Substitutions in a nanobody designed against a DUF493 domain-containing protein

The target was a DUF493 domain-containing protein from Cryomorphaceae.

Target sequence: MNESDFERVKRTLDETHDWPAVFLFKFIVPSNIEKIARVEALFNSETAEIRLKESRNGKYTSISAREAMTSSESVLDCYKKASEIEGLIAL

Starting nanobody, numbered sequentially along the chain: DVQLVESGGGLVNPGGSLRLSCAASGRTLSDDVVGWFRQAPGKEREFVVAILGDIEMKDAVSLEGRFTISRDNAKNTVYLQINSLRPEDTAVYYCASRDLSYGIGFRSVSDYVYWGQGTLVTVSS

A model of the two together, with the target as the first chain:
């Protein structure tokens, strides 16, 4: 994501949310224990509500995380970190 | 060379149904993100639905559940079932794909690498 795209997405998030806000992240990763753990590590284990659902054929895992986010920048930082995980799709 | 070929378009009455097919050669779709887009006359190409494995990926704004994606890996083919067709569904429908590592998005034209030529769906008024 380039700098101009970052600022445009940040503005949209700020226009549609009052911070802090509960944000729902949904990711799909290959069903790999290391990749699942890396997604879970993006969130505060004491406060985030995380649910996992494996696909029917077992090749992919859907991860839903609800967490109170303090700013649009914190949401975007989460997506930036998630994008470093090979094979991840953000829903 | 990678080719995606859509088929199954045609003229249909309102309320009817169609199943579109996207057959691939030169690349196996089974681990790709595969998406369907459509472009009505005078409009931009818009996202319809995508699939990864057996996971259907929709936009938050539903097409009222009228569009369903599925796959047949033995035929290297992805399908779009369109039910309860309306005149506003008239468009050229495109199939697109990319490997899983290309990026994290799936809703934009720029999220896809390979494109078919499209198949025309016309819903009579």
């Amino acid at each position: 994501m380039n700098e101009s795209d970052f600022e445009r997405v940040k503005r949209t998030l700020d226009e549609t949310h009052d911070w802090p806000a509960v944000f729902l992240f949904k990711f799909i990763v290959p069903s790999n224990i290391e990749k699942i753990a890396r997604v879970e590590a993006l969130f505060n284990s004491e406060t985030a509500e995380i649910r996992l659902k494996e696909s029917r054929n077992g090749k992919y895992t859907s991860i839903s995380a609800r967490e109170a986010m303090t700013s649009s920048e914190s949401v975007l930082d989460c997506y930036k970190k998630a994008s470093e995980i090979e094979g991840l799709i953000a829903l | 060379d990678v080719q995606l070929v859509e088929s199954g378009g045609g003229l249909v009455n309102p309320g009817g149904s169609l199943r579109l097919s996207c057959a691939a050669s030169g690349r196996t779709l089974s681990d790709d993100v595969v998406g369907w887009f459509r472009q009505a006359p005078g409009k931009e190409r818009e996202f319809v639905v995508a699939i990864l494995g057996d996971i259907e990926m929709k936009d938050a704004v539903s097409l009222e559940g009228r569009f369903t994606i599925s796959r047949d890996n033995a035929k290297n083919t992805v399908y779009l079932q369109i039910n309860s067709l309306r005149p506003e569904d008239t468009a050229v429908y495109y199939c697109a794909s990319r490997d899983l590592s290309y990026g994290i998005g799936f809703r934009s034209v720029s999220d896809y690498v390979y494109w078919g030529q499209g198949t025309l769906v016309t819903v009579s008024s």

All structures and binding effects described here were computed, and none was measured.

The first candidate carried K58I in CDR2, where the binder's Lys58 had no steady contact with the target. It scored above the starting design and became the parent, the design on which subsequent candidates were built. Ile58 made no steady contact either, so the contacts did not explain the gain.

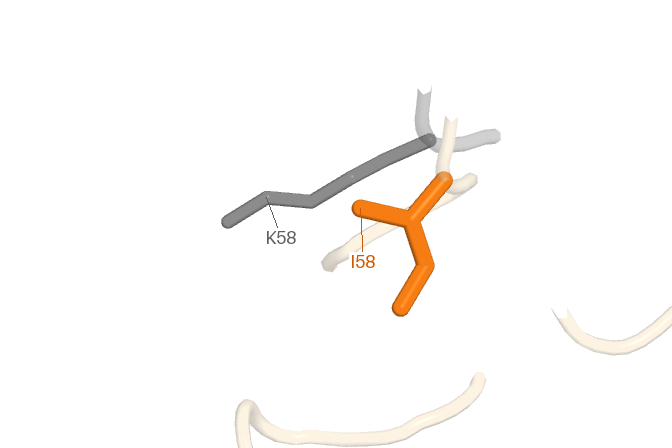
Close-up of K58I, with the old side chain gray and the new one orange; target residues, blue in these close-ups, are too distant to appear here. Here and below, any dashes link polar atoms that lie close in one sampled model; the discussion ignores those that don't recur across predictions.

L100P replaced a CDR3 leucine that rested against the target's Pro30, Gly87 and Ile89. The modelled interface deteriorated sharply. Proline only grazed target residues Gly87, Leu88 and Ile89, although the binder's Ile55 picked up the target's Tyr60. In this parent, the shorter, more rigid residue probably could not replace leucine's packing.

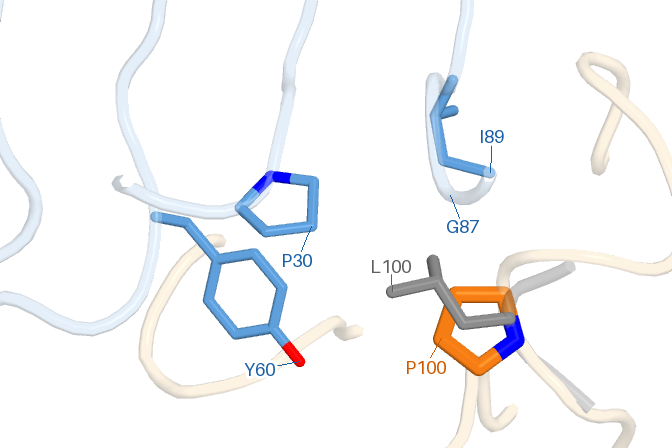
L100P with target residues Pro30, Tyr60, Gly87 and Ile89.

The next candidate combined D31G in CDR1 with D54N and I55V in CDR2. The binder's Asp31 had formed a salt bridge with the target's Lys59, Asp54 had lain against the target's Arg56 and hydrogen-bonded to its backbone, and Ile55 had touched the target's Ile28 and Ser55. The candidate scored far below the parent, and no reliable binding pose emerged. Removing negative charge near a basic target loop may have contributed, but no substitution could be blamed individually.

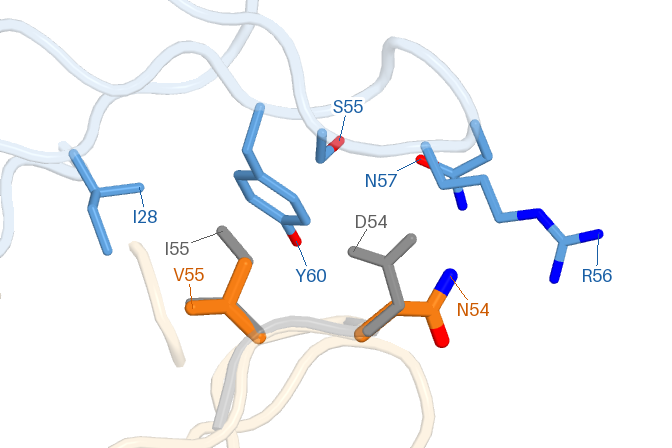
I55V and D54N laid onto the parent's pose, with target residues Ile28, Ser55, Arg56, Asn57 and Tyr60.

I104V shortened a CDR3 residue that packed against the target's Ser83, Leu88 and Ala90 and shared a backbone-to-backbone hydrogen bond with Ala90. This candidate was predicted to bind more weakly. Valine kept all those contacts, and the binder's Ile55 gained the target's Tyr60, leaving no obvious explanation. Valine may simply have filled the site less well in this parent.

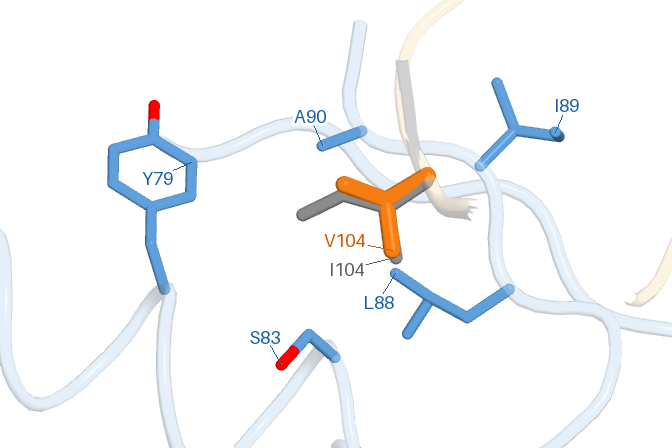
I104V with target residues Tyr79, Ser83, Leu88, Ile89 and Ala90.

L100P and I104V then appeared together with F106L, all in CDR3. The binder's Leu100 had touched the target's Pro30, Gly87 and Ile89, Ile104 its Ser83, Leu88 and Ala90, and Phe106 its Ile89 and Leu91. The modelled interface improved, and this candidate became the parent.

Pro100 only brushed the target's Tyr60 and Ile89, Val104 kept Ser83 and the Ala90 hydrogen bond, and Leu106 kept both of phenylalanine's partners. The binder's Ser101 lost the target's Glu86, but framework Phe47 gained the target's Leu91, Leu52 gained Ile28, and Ile55 gained Tyr60. A slimmer CDR3 may have let these other parts settle closer. Two of the substitutions had been harmful alone and F106L was never tested alone, so the credit belonged to the combination.

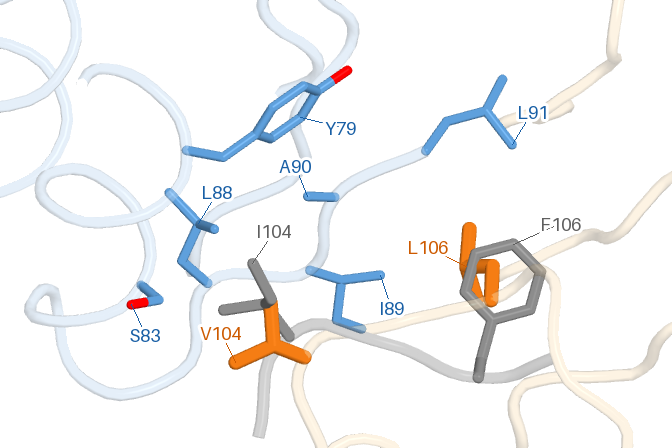
I104V and F106L with target residues Tyr79, Ser83, Leu88, Ile89, Ala90 and Leu91.

Another candidate joined L52F in CDR2 with V104I and L106I. The binder's Leu52 had packed against the target's Ile28 and Tyr60, Val104 had contacted Ser83 and Ala90, and Leu106 had lain on Ile89 and Leu91. Predicted binding was much weaker. Phe52 traded the target's Ile28 for Ile89, Ile104 added packing on Leu88 and Ala90, and Ile106 lost Ile89. The binder's Ser110 gained a hydrogen bond to the target's Asp5, but its Asp31 salt bridge and its Phe47 and Asp54 packing were lost, suggesting that the trio disturbed the fit widely.

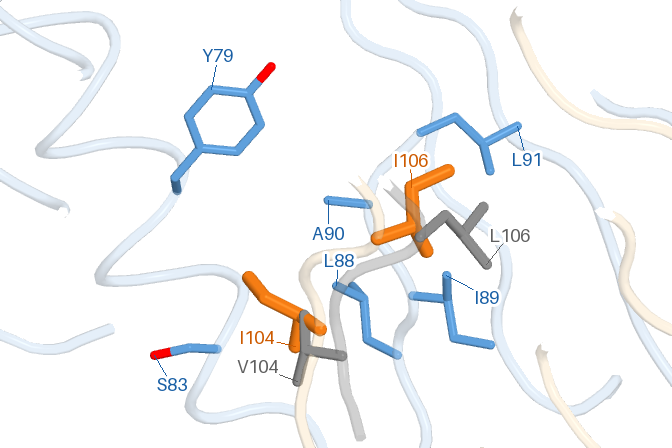
V104I and L106I with target residues Tyr79, Ser83, Leu88, Ile89, Ala90 and Leu91.

G103K added a long, charged side chain to a CDR3 glycine that lightly touched the target's Leu88 and Ile89. It scored far below the parent. Lysine merely skimmed the target's Ser83, Glu84 and Leu88, forming no salt bridge. The loop may have needed glycine's small size or backbone freedom.

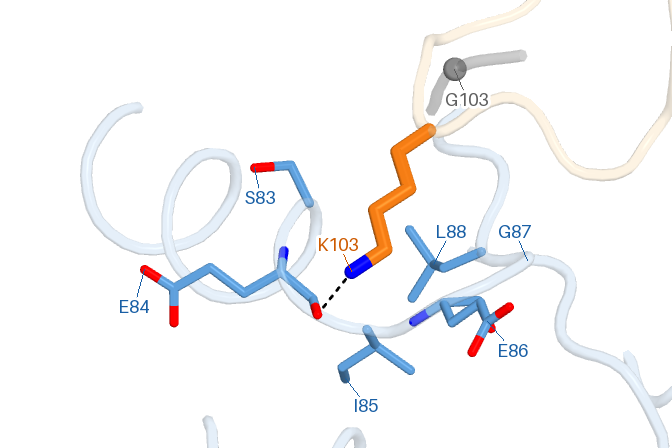
G103K, with the parent laid onto the new pose, beside target residues Ser83 through Leu88.

R107K exchanged one positive CDR3 residue for another, where arginine packed against the target's Leu91. The modelled interface deteriorated. Lysine still reached Leu91, so the contacts offered no explanation, though arginine's broader, flat end may have covered it better.

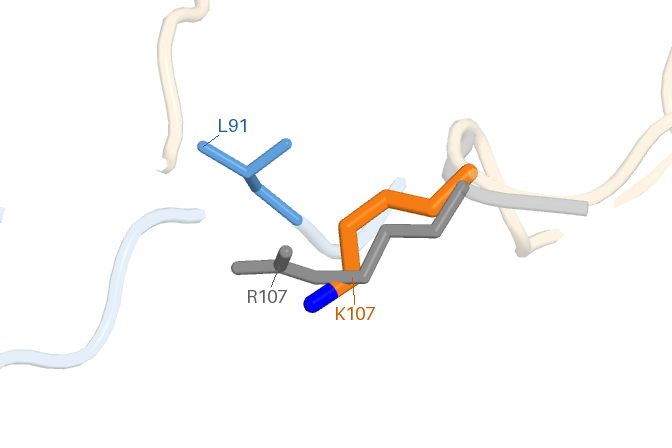
R107K with the target's Leu91.

L106I was then tested alone, altering the binder leucine that lay on the target's Ile89 and Leu91. The candidate was predicted to bind much more weakly. Isoleucine kept only Leu91. The binder's Val104 gained packing on the target's Ala90, but Phe47 lost the target's Leu91, Leu52 lost Ile28, and Ile55 lost Ser62. Isoleucine is as large as leucine but branches next to the backbone, a shape that probably fitted poorly here. This substitution might also have accounted for much of the loss when it accompanied L52F and V104I.

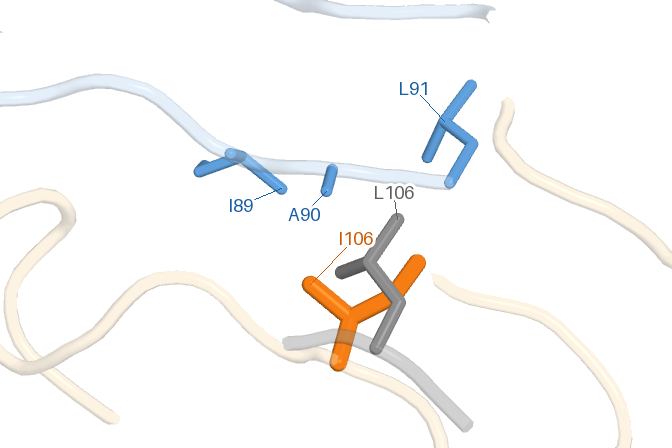
L106I with target residues Ile89, Ala90 and Leu91.

G53D placed an aspartate in CDR2, where glycine had no steady target contact. The candidate scored above the parent and took its place. Asp53 packed against and hydrogen-bonded to the target's Ser55 and Asn57, and also bonded to the backbone of Arg56 and Asn57. A short carboxylate can accept hydrogen bonds from several directions, which likely suited this polar, positively charged loop.

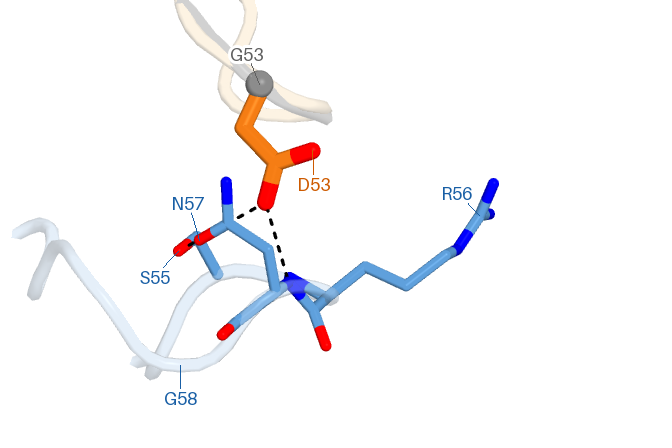
G53D with target residues Ser55, Arg56, Asn57 and Gly58.

L52W enlarged the neighbouring binder leucine, which sat against the target's Ile28 and Tyr60. The candidate fell far below the parent, and the complex could not be modelled with confidence. Tryptophan was probably too bulky, in keeping with the poor result of the combination containing L52F.

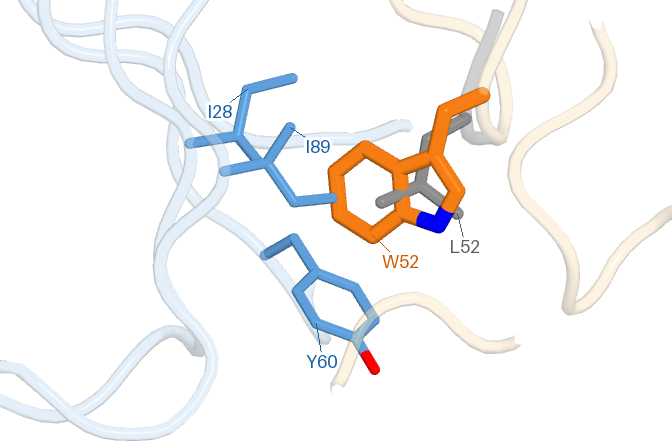
L52W with target residues Ile28, Tyr60 and Ile89.

I58F changed the binder's Ile58, which by now made a backbone hydrogen bond with the target's Lys26. It scored about level with the parent, which was retained. Phe58 lacked that bond and just grazed the target's Leu91, while the binder's Leu52 lost the target's Ile28. Neither lost contact seemed essential by itself.

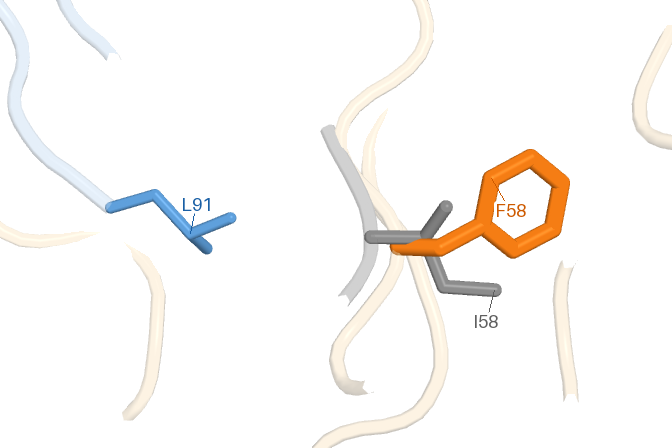
I58F with the target's Leu91.

R98Y replaced a CDR3 arginine that only brushed the target's Ile89. The modelled interface deteriorated greatly. Tyrosine touched Ile89 just as lightly, but the binder's Leu52, Ile58 and Val104 lost their respective contacts with the target's Ile28, Lys26 and Ser83. Such scattered losses suggested that Arg98 helped hold the binding loops in shape.

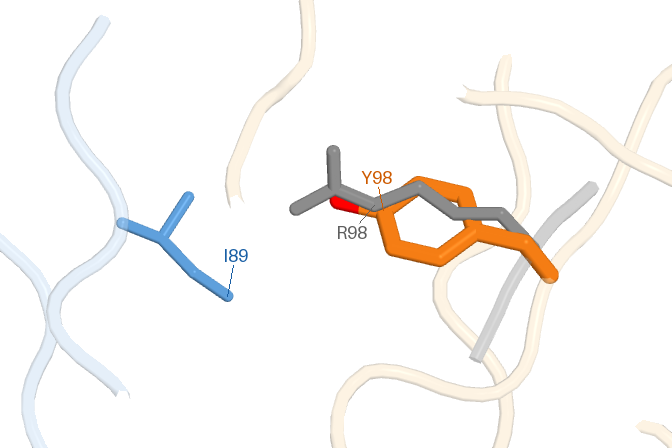
R98Y with the target's Ile89.

M57L altered a CDR2 methionine that spanned the target's Lys26, Ile28 and Leu91. Predicted binding weakened. Leucine reached only Ile28, and the binder's Ile55 lost the target's Tyr60, although Asp54 gained a salt bridge with the target's Arg56. Methionine's longer, flexible chain was probably better able to bridge the strand and the target's C-terminus.

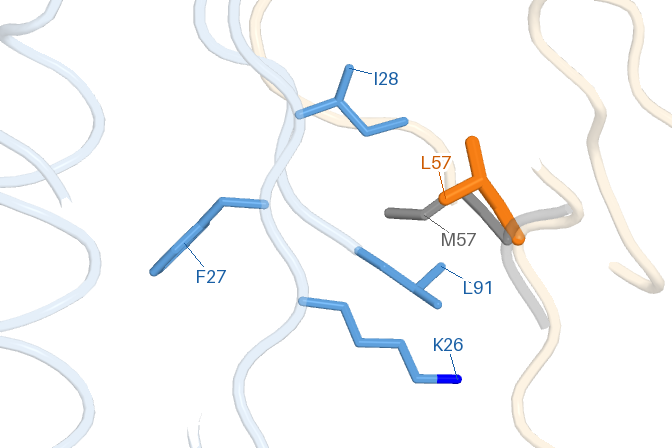
M57L with target residues Lys26, Phe27, Ile28 and Leu91.

I58M returned to the binder isoleucine with the backbone hydrogen bond to the target's Lys26. The modelled interface was essentially unchanged, and the parent stayed. Methionine preserved the bond. With isoleucine, phenylalanine and methionine performing alike, this position appeared tolerant of different hydrophobic shapes.

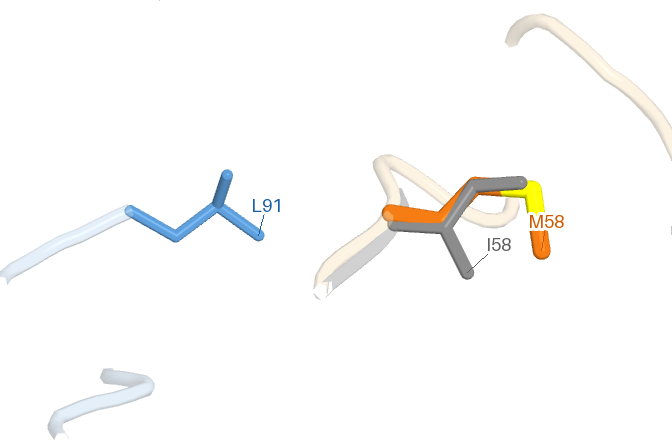
I58M with the target's Leu91.

L106S put a small polar residue in place of the binder leucine, which now packed against the target's Ile89, Ala90 and Leu91. The candidate scored below the parent. Serine hydrogen-bonded to the Ala90 backbone but gave up the packing. The binder's Asp53 gained packing on the target's Arg56, while Phe47 lost the target's Leu91, Leu52 lost Ile28, and Met57 lost Lys26. The new bond apparently could not replace a well-fitted hydrophobic side chain.

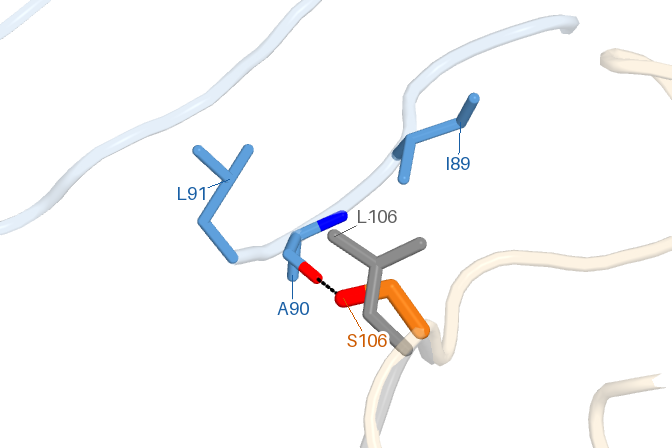
L106S with target residues Ile89, Ala90 and Leu91.

I55F, I58P and L106I came as a set. The binder's Ile55 had touched the target's Ile28, Ser55, Tyr60 and Ser62, Ile58 had bonded to Lys26, and Leu106 had covered Ile89, Ala90 and Leu91. This candidate was predicted to bind more weakly. Phe55 kept isoleucine's partners and added the target's Lys53, Glu54 and Thr61, but Pro58 made no steady contact and Ile106 only grazed Ile89 and Leu91. The binder's Phe47, Leu52 and Met57 also lost contacts. Given its earlier result, L106I was a plausible cause, while the separate effects of I55F and I58P remained unknown.

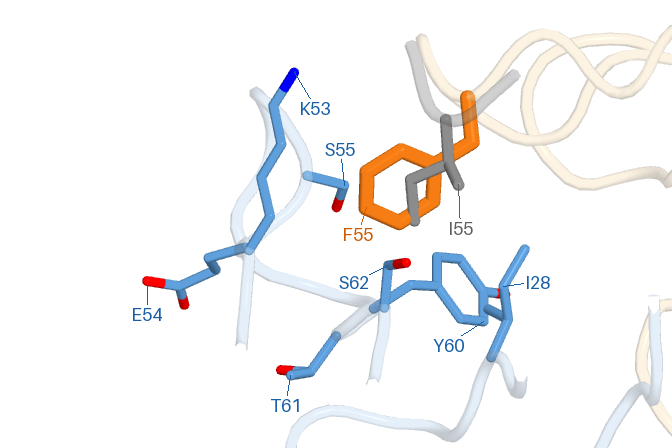
I55F with target residues Ile28, Lys53, Glu54, Ser55, Tyr60, Thr61 and Ser62.

D53L swapped a leucine for the binder aspartate that hydrogen-bonded to the target's Ser55, Arg56 and Asn57. It scored far below the parent. The pose shifted, and Leu53 packed against the target's Tyr60, which the binder's Leu52 and Ile55 no longer reached. Other contacts appeared, including a salt bridge from the binder's Glu56 to the target's Lys26, without making up the loss. Leucine's side chain cannot hydrogen-bond, which probably left the polar loop without its partner.

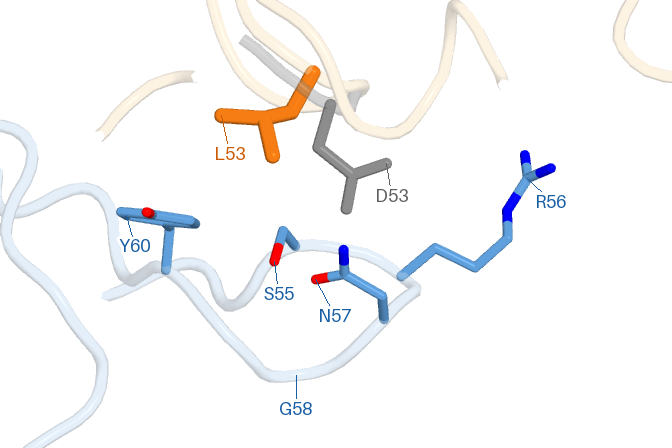
D53L with target residues Ser55, Arg56, Asn57, Gly58 and Tyr60.

The best design overall carried G53D, K58I, L100P, I104V and F106L. It scored far above the starting nanobody, and its interface was modelled with confidence.

Final sequence: DVQLVESGGGLVNPGGSLRLSCAASGRTLSDDVVGWFRQAPGKEREFVVAILDDIEMIDAVSLEGRFTISRDNAKNTVYLQINSLRPEDTAVYYCASRDPSYGVGLRSVSDYVYWGQGTLVTVSS

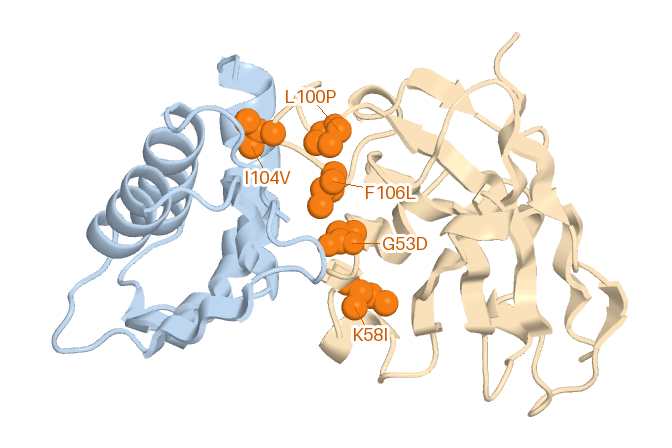
The whole final complex, with the target pale blue, the binder pale orange and side chains that differ from the start shown as orange spheres.

Against this target, the predictions favored a polar partner for the loop from Ser55 to Asn57 and closely fitted hydrophobic residues elsewhere. The binder's Asp53 supplied a short, acidic hydrogen-bond acceptor, supported by Asp54. Its Leu52, Ile55 and Met57 covered the target's strand surface around Ile28 and Tyr60, with moderate size preferred at 52 and methionine's reach at 57. At the target's C-terminal Ile89, Ala90 and Leu91, the favored arrangement was the binder's Leu106 flanked by Phe47 and Arg107, with the Val104 backbone bonded to Ala90. Pro100 and Val104 were favored only in combination with Leu106, whereas binder position 58 accepted several hydrophobic side chains.

The predictions argued against tryptophan at binder position 52, leucine at 53 or 57, isoleucine or serine at 106, and lysine at 107. They also favored keeping Arg98 and Gly103, which hardly touched the target but may have shaped the loops that did.